Researcher: The target is an RNA polymerase sigma factor of the Sigma-70 family, from Armatimonadota, possibly just one domain: MAARQMEDVWRRFKGSGDSRARDAIINNYAYLVKITAGRVVSNLPPNLEREDLYTAGSMGLIKAVDQFDPGRQVKFETYAIALIRGAILESLREEDWVPRSIRERAKTLERAFFELELSLGRPPKED

The starting design is a 67-residue minibinder: SMTPAEFYLAFGFSPTEVESILRDLAEAAEEIEENGGDDPAPRELREELRADLASPAFQERVRRDRQ

Backbone model:
Amino acid sequence: MAARQMEDVWRRFKGSGDSRARDAIINNYAYLVKITAGRVVSNLPPNLEREDLYTAGSMGLIKAVDQFDPGRQVKFETYAIALIRGAILESLREEDWVPRSIRERAKTLERAFFELELSLGRPPKED
Amino acid sequence: SMTPAEFYLAFGFSPTEVESILRDLAEAAEEIEENGGDDPAPRELREELRADLASPAFQERVRRDRQ
């Protein structure tokens, strides 16, 4: 039942670009972000916030949904976990430069604003 | 279709890395099962990951990688 429903949703998204189908796929698989981020946090110092990792992982999930070919011989979950984990690990690698350079503080802030604009779905053009 | 281990190996992870990834994901899925509601998807994923980890062919690849 659920598997047949998801096949129909994937067909609508990949066939016509239906944005409601895309959102349904993202929502159905959002639990993979929790699984992936939860394990990463459990292996790190307790001062790290799960919510910061959920944001990075969610961007990885969105990339997986947009790029996945449902005709392939791999389950979406397997493909998506790889992209989610990669996005989380990449966000963790970006942490280290603030004590060394005021310029790096400025770059960190610029990156945060850029990522916020992407999460709001705004194109390079102004609103 | 490819198992998770087969996919991650083809994707370029070493067998030891794949074992760690699958084990971590299965444990996290167990935690979500214990805290979550009636959604069967975390349980189904955990079962698949644990079955893949138990595969003799996969465990032999992990053993060789550690040497």

How does it sit?

Modeller: All structures and binding outcomes here are computed, not measured. The binder's first helix lies against target V74, T78, Y79 and A82. Its second runs along target I35 and R39, and its third meets target Y31, K75 and I81.

Researcher: The first trial is E27→Y, in the binder's second helix. The glutamate forms a salt bridge with target R39. What happens?

Modeller: Computed binding goes down, and the variant has no reliable pose. Tyrosine is neutral, so losing the charge pairing is the likely cost.

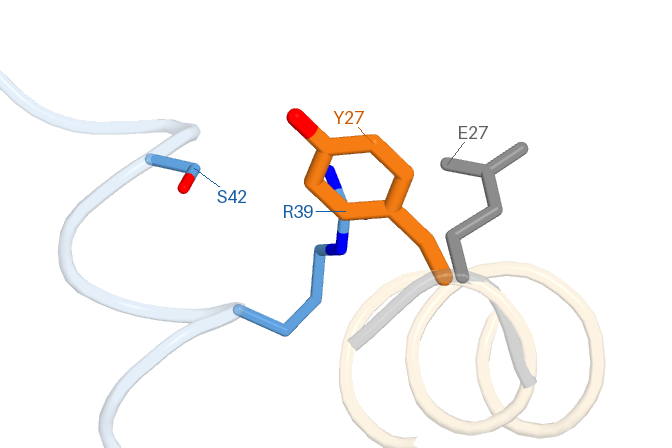
E27→Y overlaid on the earlier pose, with the old side chain gray, the new one orange, and target R39 and S42 blue. Only one of the repeated predictions is pictured each time, with dashes for its possible hydrogen bonds; only those that persist from model to model count as bonds in the text.

Researcher: What about D24→L? Binder D24 rests against target R39 and hydrogen-bonds to it through its own backbone.

Modeller: It ranks lower, so the start remains the best design so far. The placement is uncertain, but leucine may remove a helpful negative charge near the arginine.

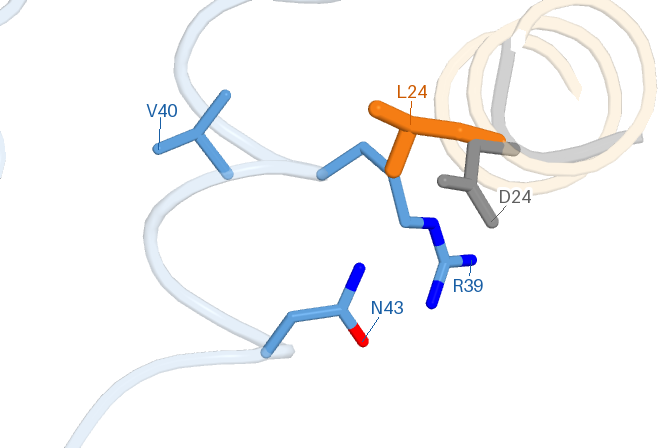
D24→L overlaid on the earlier pose, with target R39, V40 and N43.

Researcher: Further along that helix, binder I32 touches target K34 and I35. How does I32→L do?

Modeller: Predicted affinity is higher, and the substitution is carried forward. Binder L32 lies against target Y31 and I35. Leucine branches farther from the backbone, which may suit the helix and help it reach the aromatic ring.

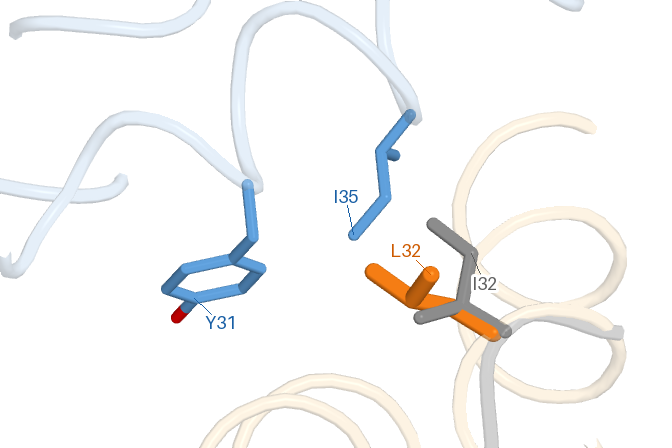
I32→L with target Y31 and I35, the old binder overlaid on the new pose.

Researcher: In the first helix, binder Y8 contacts target T78 and hydrogen-bonds to its backbone. What does Y8→H do?

Modeller: The variant is far less likely to bind, by the model, and cannot be placed with confidence. Histidine can form hydrogen bonds, but is probably too short to reproduce this one.

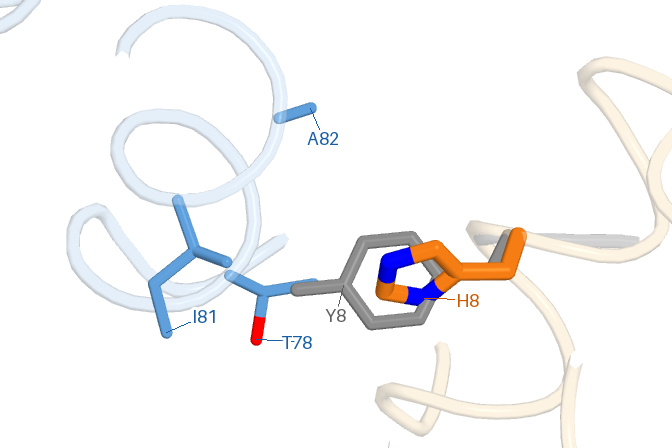
Y8→H overlaid on the earlier pose, with target T78, I81 and A82.

Researcher: And D24→M? In the best design so far, binder D24 still leans on target R39.

Modeller: Computed binding goes down sharply, with no dependable pose. Like leucine, methionine removes the negative charge, a plausible cost, though the contacts don't explain the larger drop.

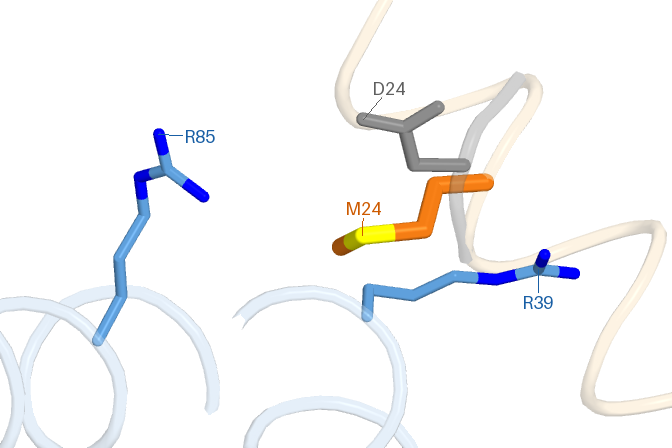
D24→M with target R39 and R85.

Researcher: Y8→F takes the hydroxyl off the binder tyrosine that touches target T78 and bonds to its backbone. How does that rank?

Modeller: Lower than the best design so far, and its position is unresolved. Since the ring remains, the hydroxyl appears to contribute, probably through that hydrogen bond.

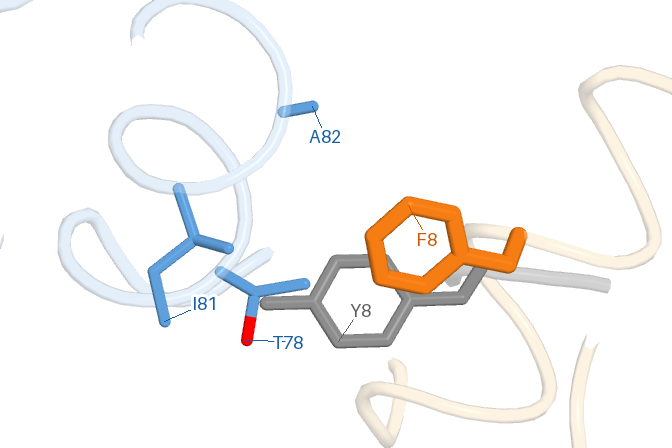
Y8→F with target T78, I81 and A82.

Researcher: In the third helix, binder A41 sits against target Y31. What comes of A41→R?

Modeller: Computed binding goes up, so R41 joins L32 in the best design so far. The arginine keeps the contact with target Y31 and adds hydrogen bonding to target N28, including its backbone. Its length likely brings hydrogen-bond donors to partners that alanine leaves unused.

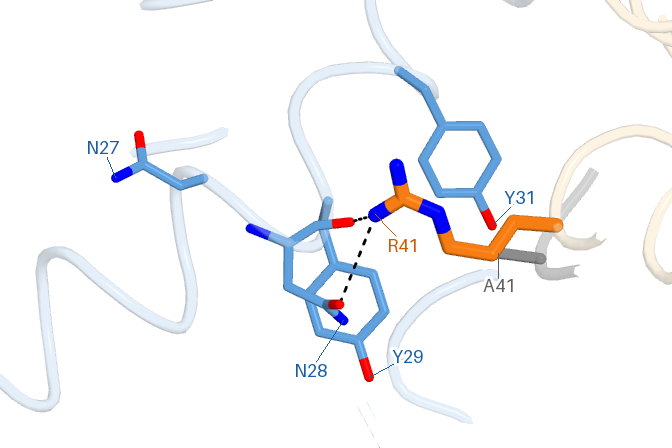
A41→R with target N27, N28, Y29 and Y31.

Researcher: On that background, what about Y8→K? The binder tyrosine still has its contact and hydrogen bond with target T78.

Modeller: Predicted affinity is much lower, and no trustworthy pose emerges. Lysine can donate a hydrogen bond, but a flexible, charged chain is probably a poor replacement for a rigid ring.

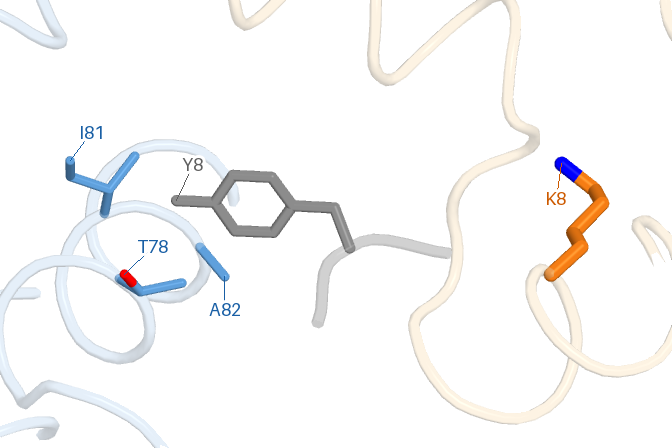
Y8→K overlaid on the earlier pose, with target T78, I81 and A82.

Researcher: Binder R41 bonds to target N28 and touches target Y31. What does R41→E give?

Modeller: A variant that ranks far lower, with uncertain placement. Glutamate cannot donate a hydrogen bond to a backbone carbonyl as arginine can, which may explain the loss.

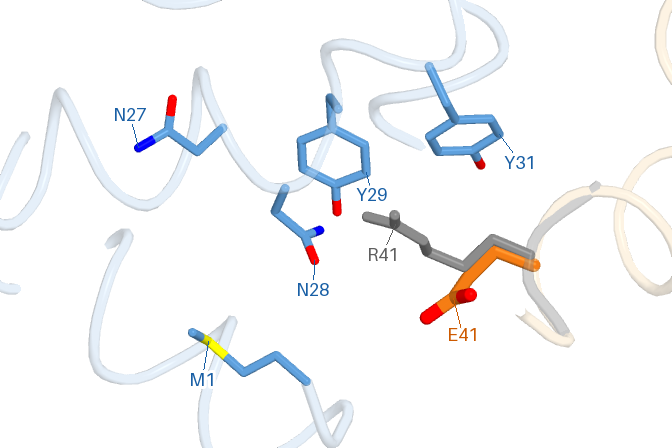
R41→E overlaid on the earlier pose, with target N27, N28, Y29 and Y31.

Researcher: How about Y8→M, replacing the binder ring that lies on target T78 and bonds to its backbone?

Modeller: By the model, binding is much less likely, and the new contacts are unknown. Methionine has neither ring nor hydroxyl, suggesting that hydrophobic bulk alone is insufficient.

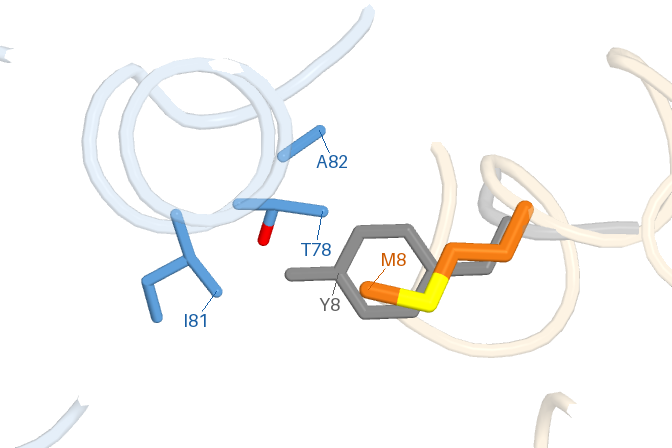
Y8→M overlaid on the earlier pose, with target T78, I81 and A82.

Researcher: Its neighbour, binder F7, nestles against target V74, T78 and Y79. What happens with F7→M?

Modeller: Computed binding goes down steeply, leaving no credible pose. That patch may need the broad, flat face of phenylalanine, which a thin, flexible chain cannot supply.

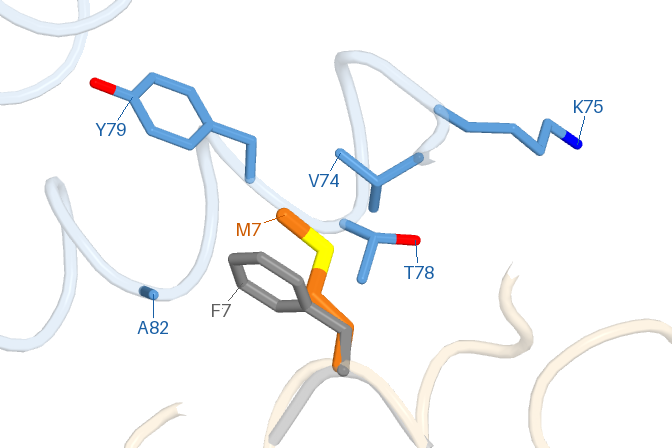
F7→M overlaid on the earlier pose, with target V74, T78 and Y79.

Researcher: And Y8→Q, at the binder tyrosine hydrogen-bonded to target T78?

Modeller: It ranks far lower, without a reliable placement. Glutamine offers hydrogen bonding but no ring. Phenylalanine's milder loss suggests that the six-membered ring matters here, with the hydroxyl adding to it.

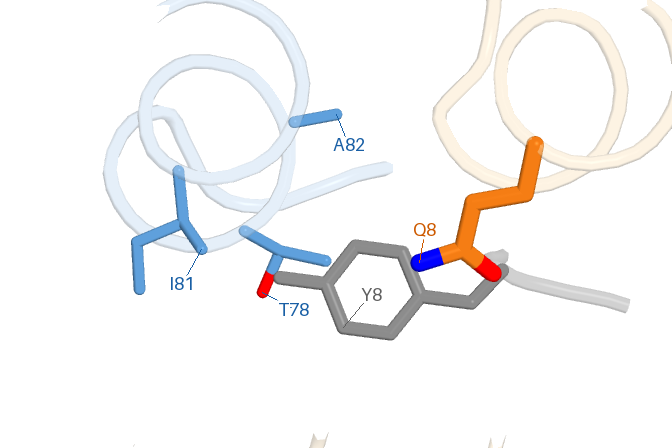
Y8→Q overlaid on the earlier pose, with target T78, I81 and A82.

Researcher: Binder F11, also in the first helix, touches target A82. How does F11→L fare?

Modeller: It ranks higher and is kept alongside binder L32 and R41. The leucine contacts a different patch, target A112, F113 and L116. A smaller hydrophobic side chain may let the binder settle against this nonpolar helical surface.

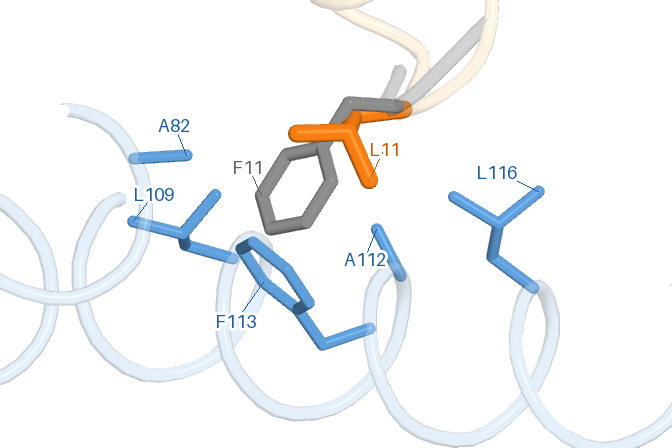
F11→L with target A82, A112, F113 and L116, the old binder overlaid on the new pose.

Researcher: In the second helix, binder A28 lies against target I35 and R39. What does A28→Y do?

Modeller: Predicted affinity is far lower. Yet the tyrosine keeps those contacts, touches target G38 and hydrogen-bonds to target S42, so the contacts alone don't explain it. Its bulk may disturb the close fit between the helices.

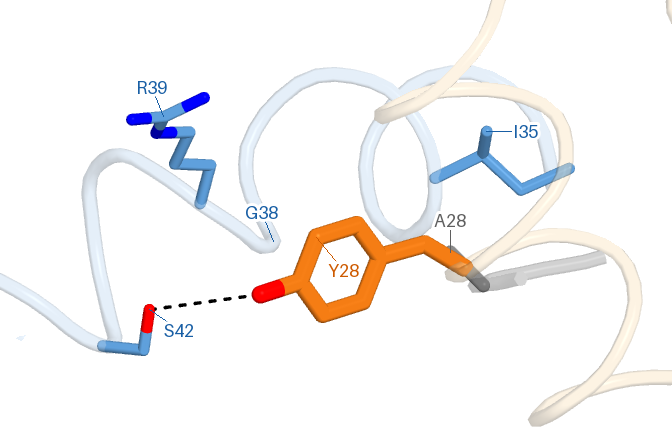
A28→Y with target I35, G38, R39 and S42.

Researcher: And A28→I, at the same binder alanine beside target I35 and R39?

Modeller: That also ranks far lower, and its pose is uncertain. Both replacements are larger than alanine, so limited room is the likely reason.

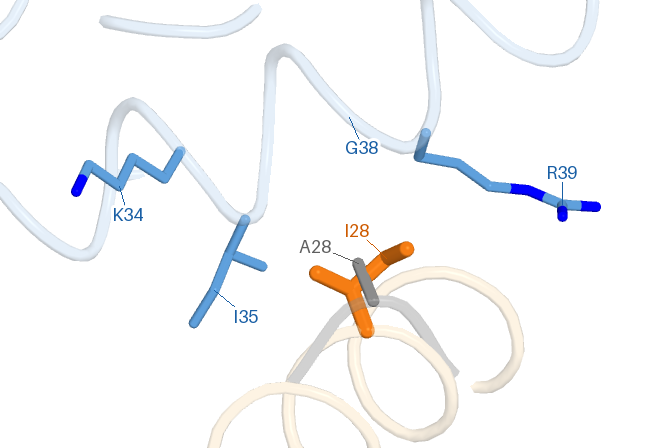
A28→I with target K34, I35, G38 and R39.

Researcher: What about D24→K, where the binder aspartate rests on target R39?

Modeller: Computed binding goes down. Lysine still touches target R39, putting like charges together. All the replacements here fit a preference for negative charge, but charge cannot be everything, since methionine's drop on an earlier background is larger.

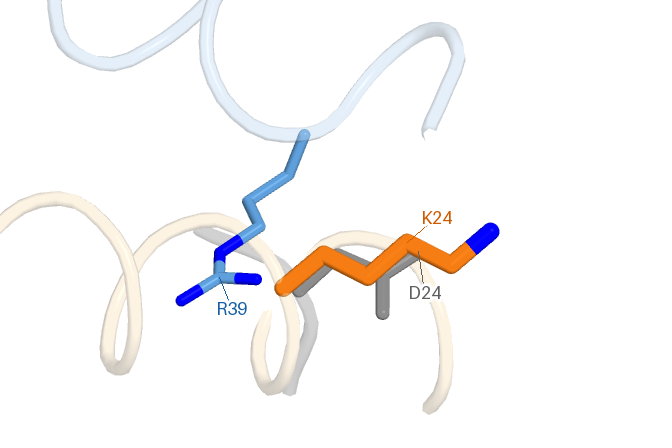
D24→K with target R39.

Researcher: Binder L11 contacts target A112, F113 and L116. What does L11→V change?

Modeller: Predicted affinity is about the same, and leucine stays. Valine makes no consistent target contact. The gain from F11→L may therefore owe more to removing phenylalanine than to leucine's own contacts.

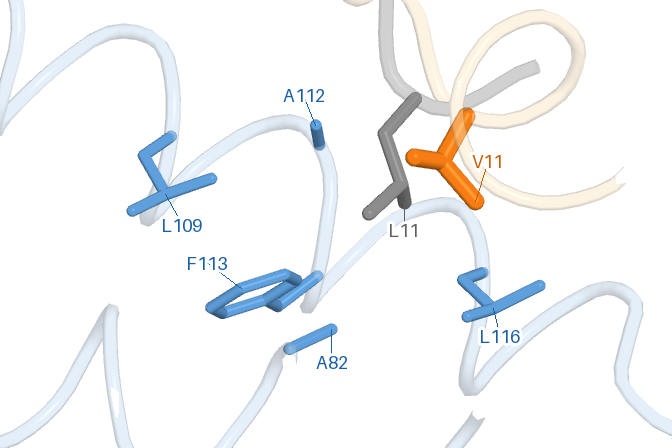
L11→V with target A82, A112, F113 and L116.

Researcher: Which design is best overall?

Modeller: The one carrying F11→L, I32→L and A41→R. It ranks far higher than the start and has a confidently predicted interface. Its sequence is: SMTPAEFYLALGFSPTEVESILRDLAEAAEELEENGGDDPRPRELREELRADLASPAFQERVRRDRQ

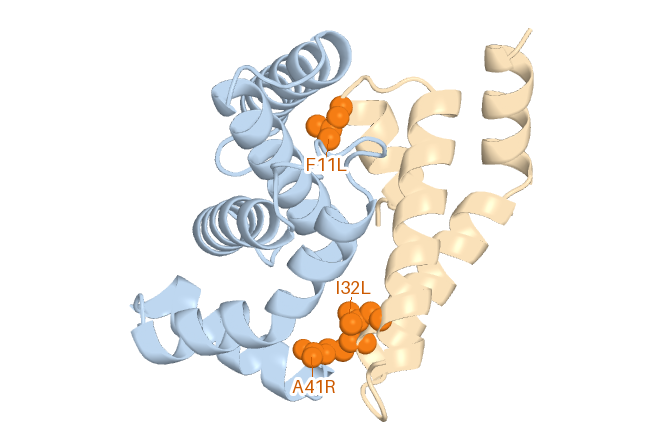
The final complex, with the target pale blue, the binder pale orange and side chains that differ from the start as orange spheres.

Researcher: What does this target want from a binder?

Modeller: In the first helix, the predictions favor aromatic residues at binder positions 7 and 8. In the final pose, F7 spans target V74, T78, Y79, F113 and L116. Y8 there touches target A82 without its earlier hydrogen bond, so the case for its hydroxyl rests on earlier backgrounds. Binder position 11 suits a smaller aliphatic residue, leucine or valine.

In the second helix, they favor acidic residues around target R39: binder D24 rests against it, while E27 and E31 form salt bridges, though no trial varies E31. Binder position 28 does best as a small alanine, and position 32 as leucine against target Y31 and I35. In the third helix, position 41 suits arginine, a long hydrogen-bond donor reaching target N28.

The predictions argue against giving up the binder's rings at 7 and 8, keeping phenylalanine at 11, removing the acids at 24 and 27, adding bulk at 28, or placing glutamate at 41.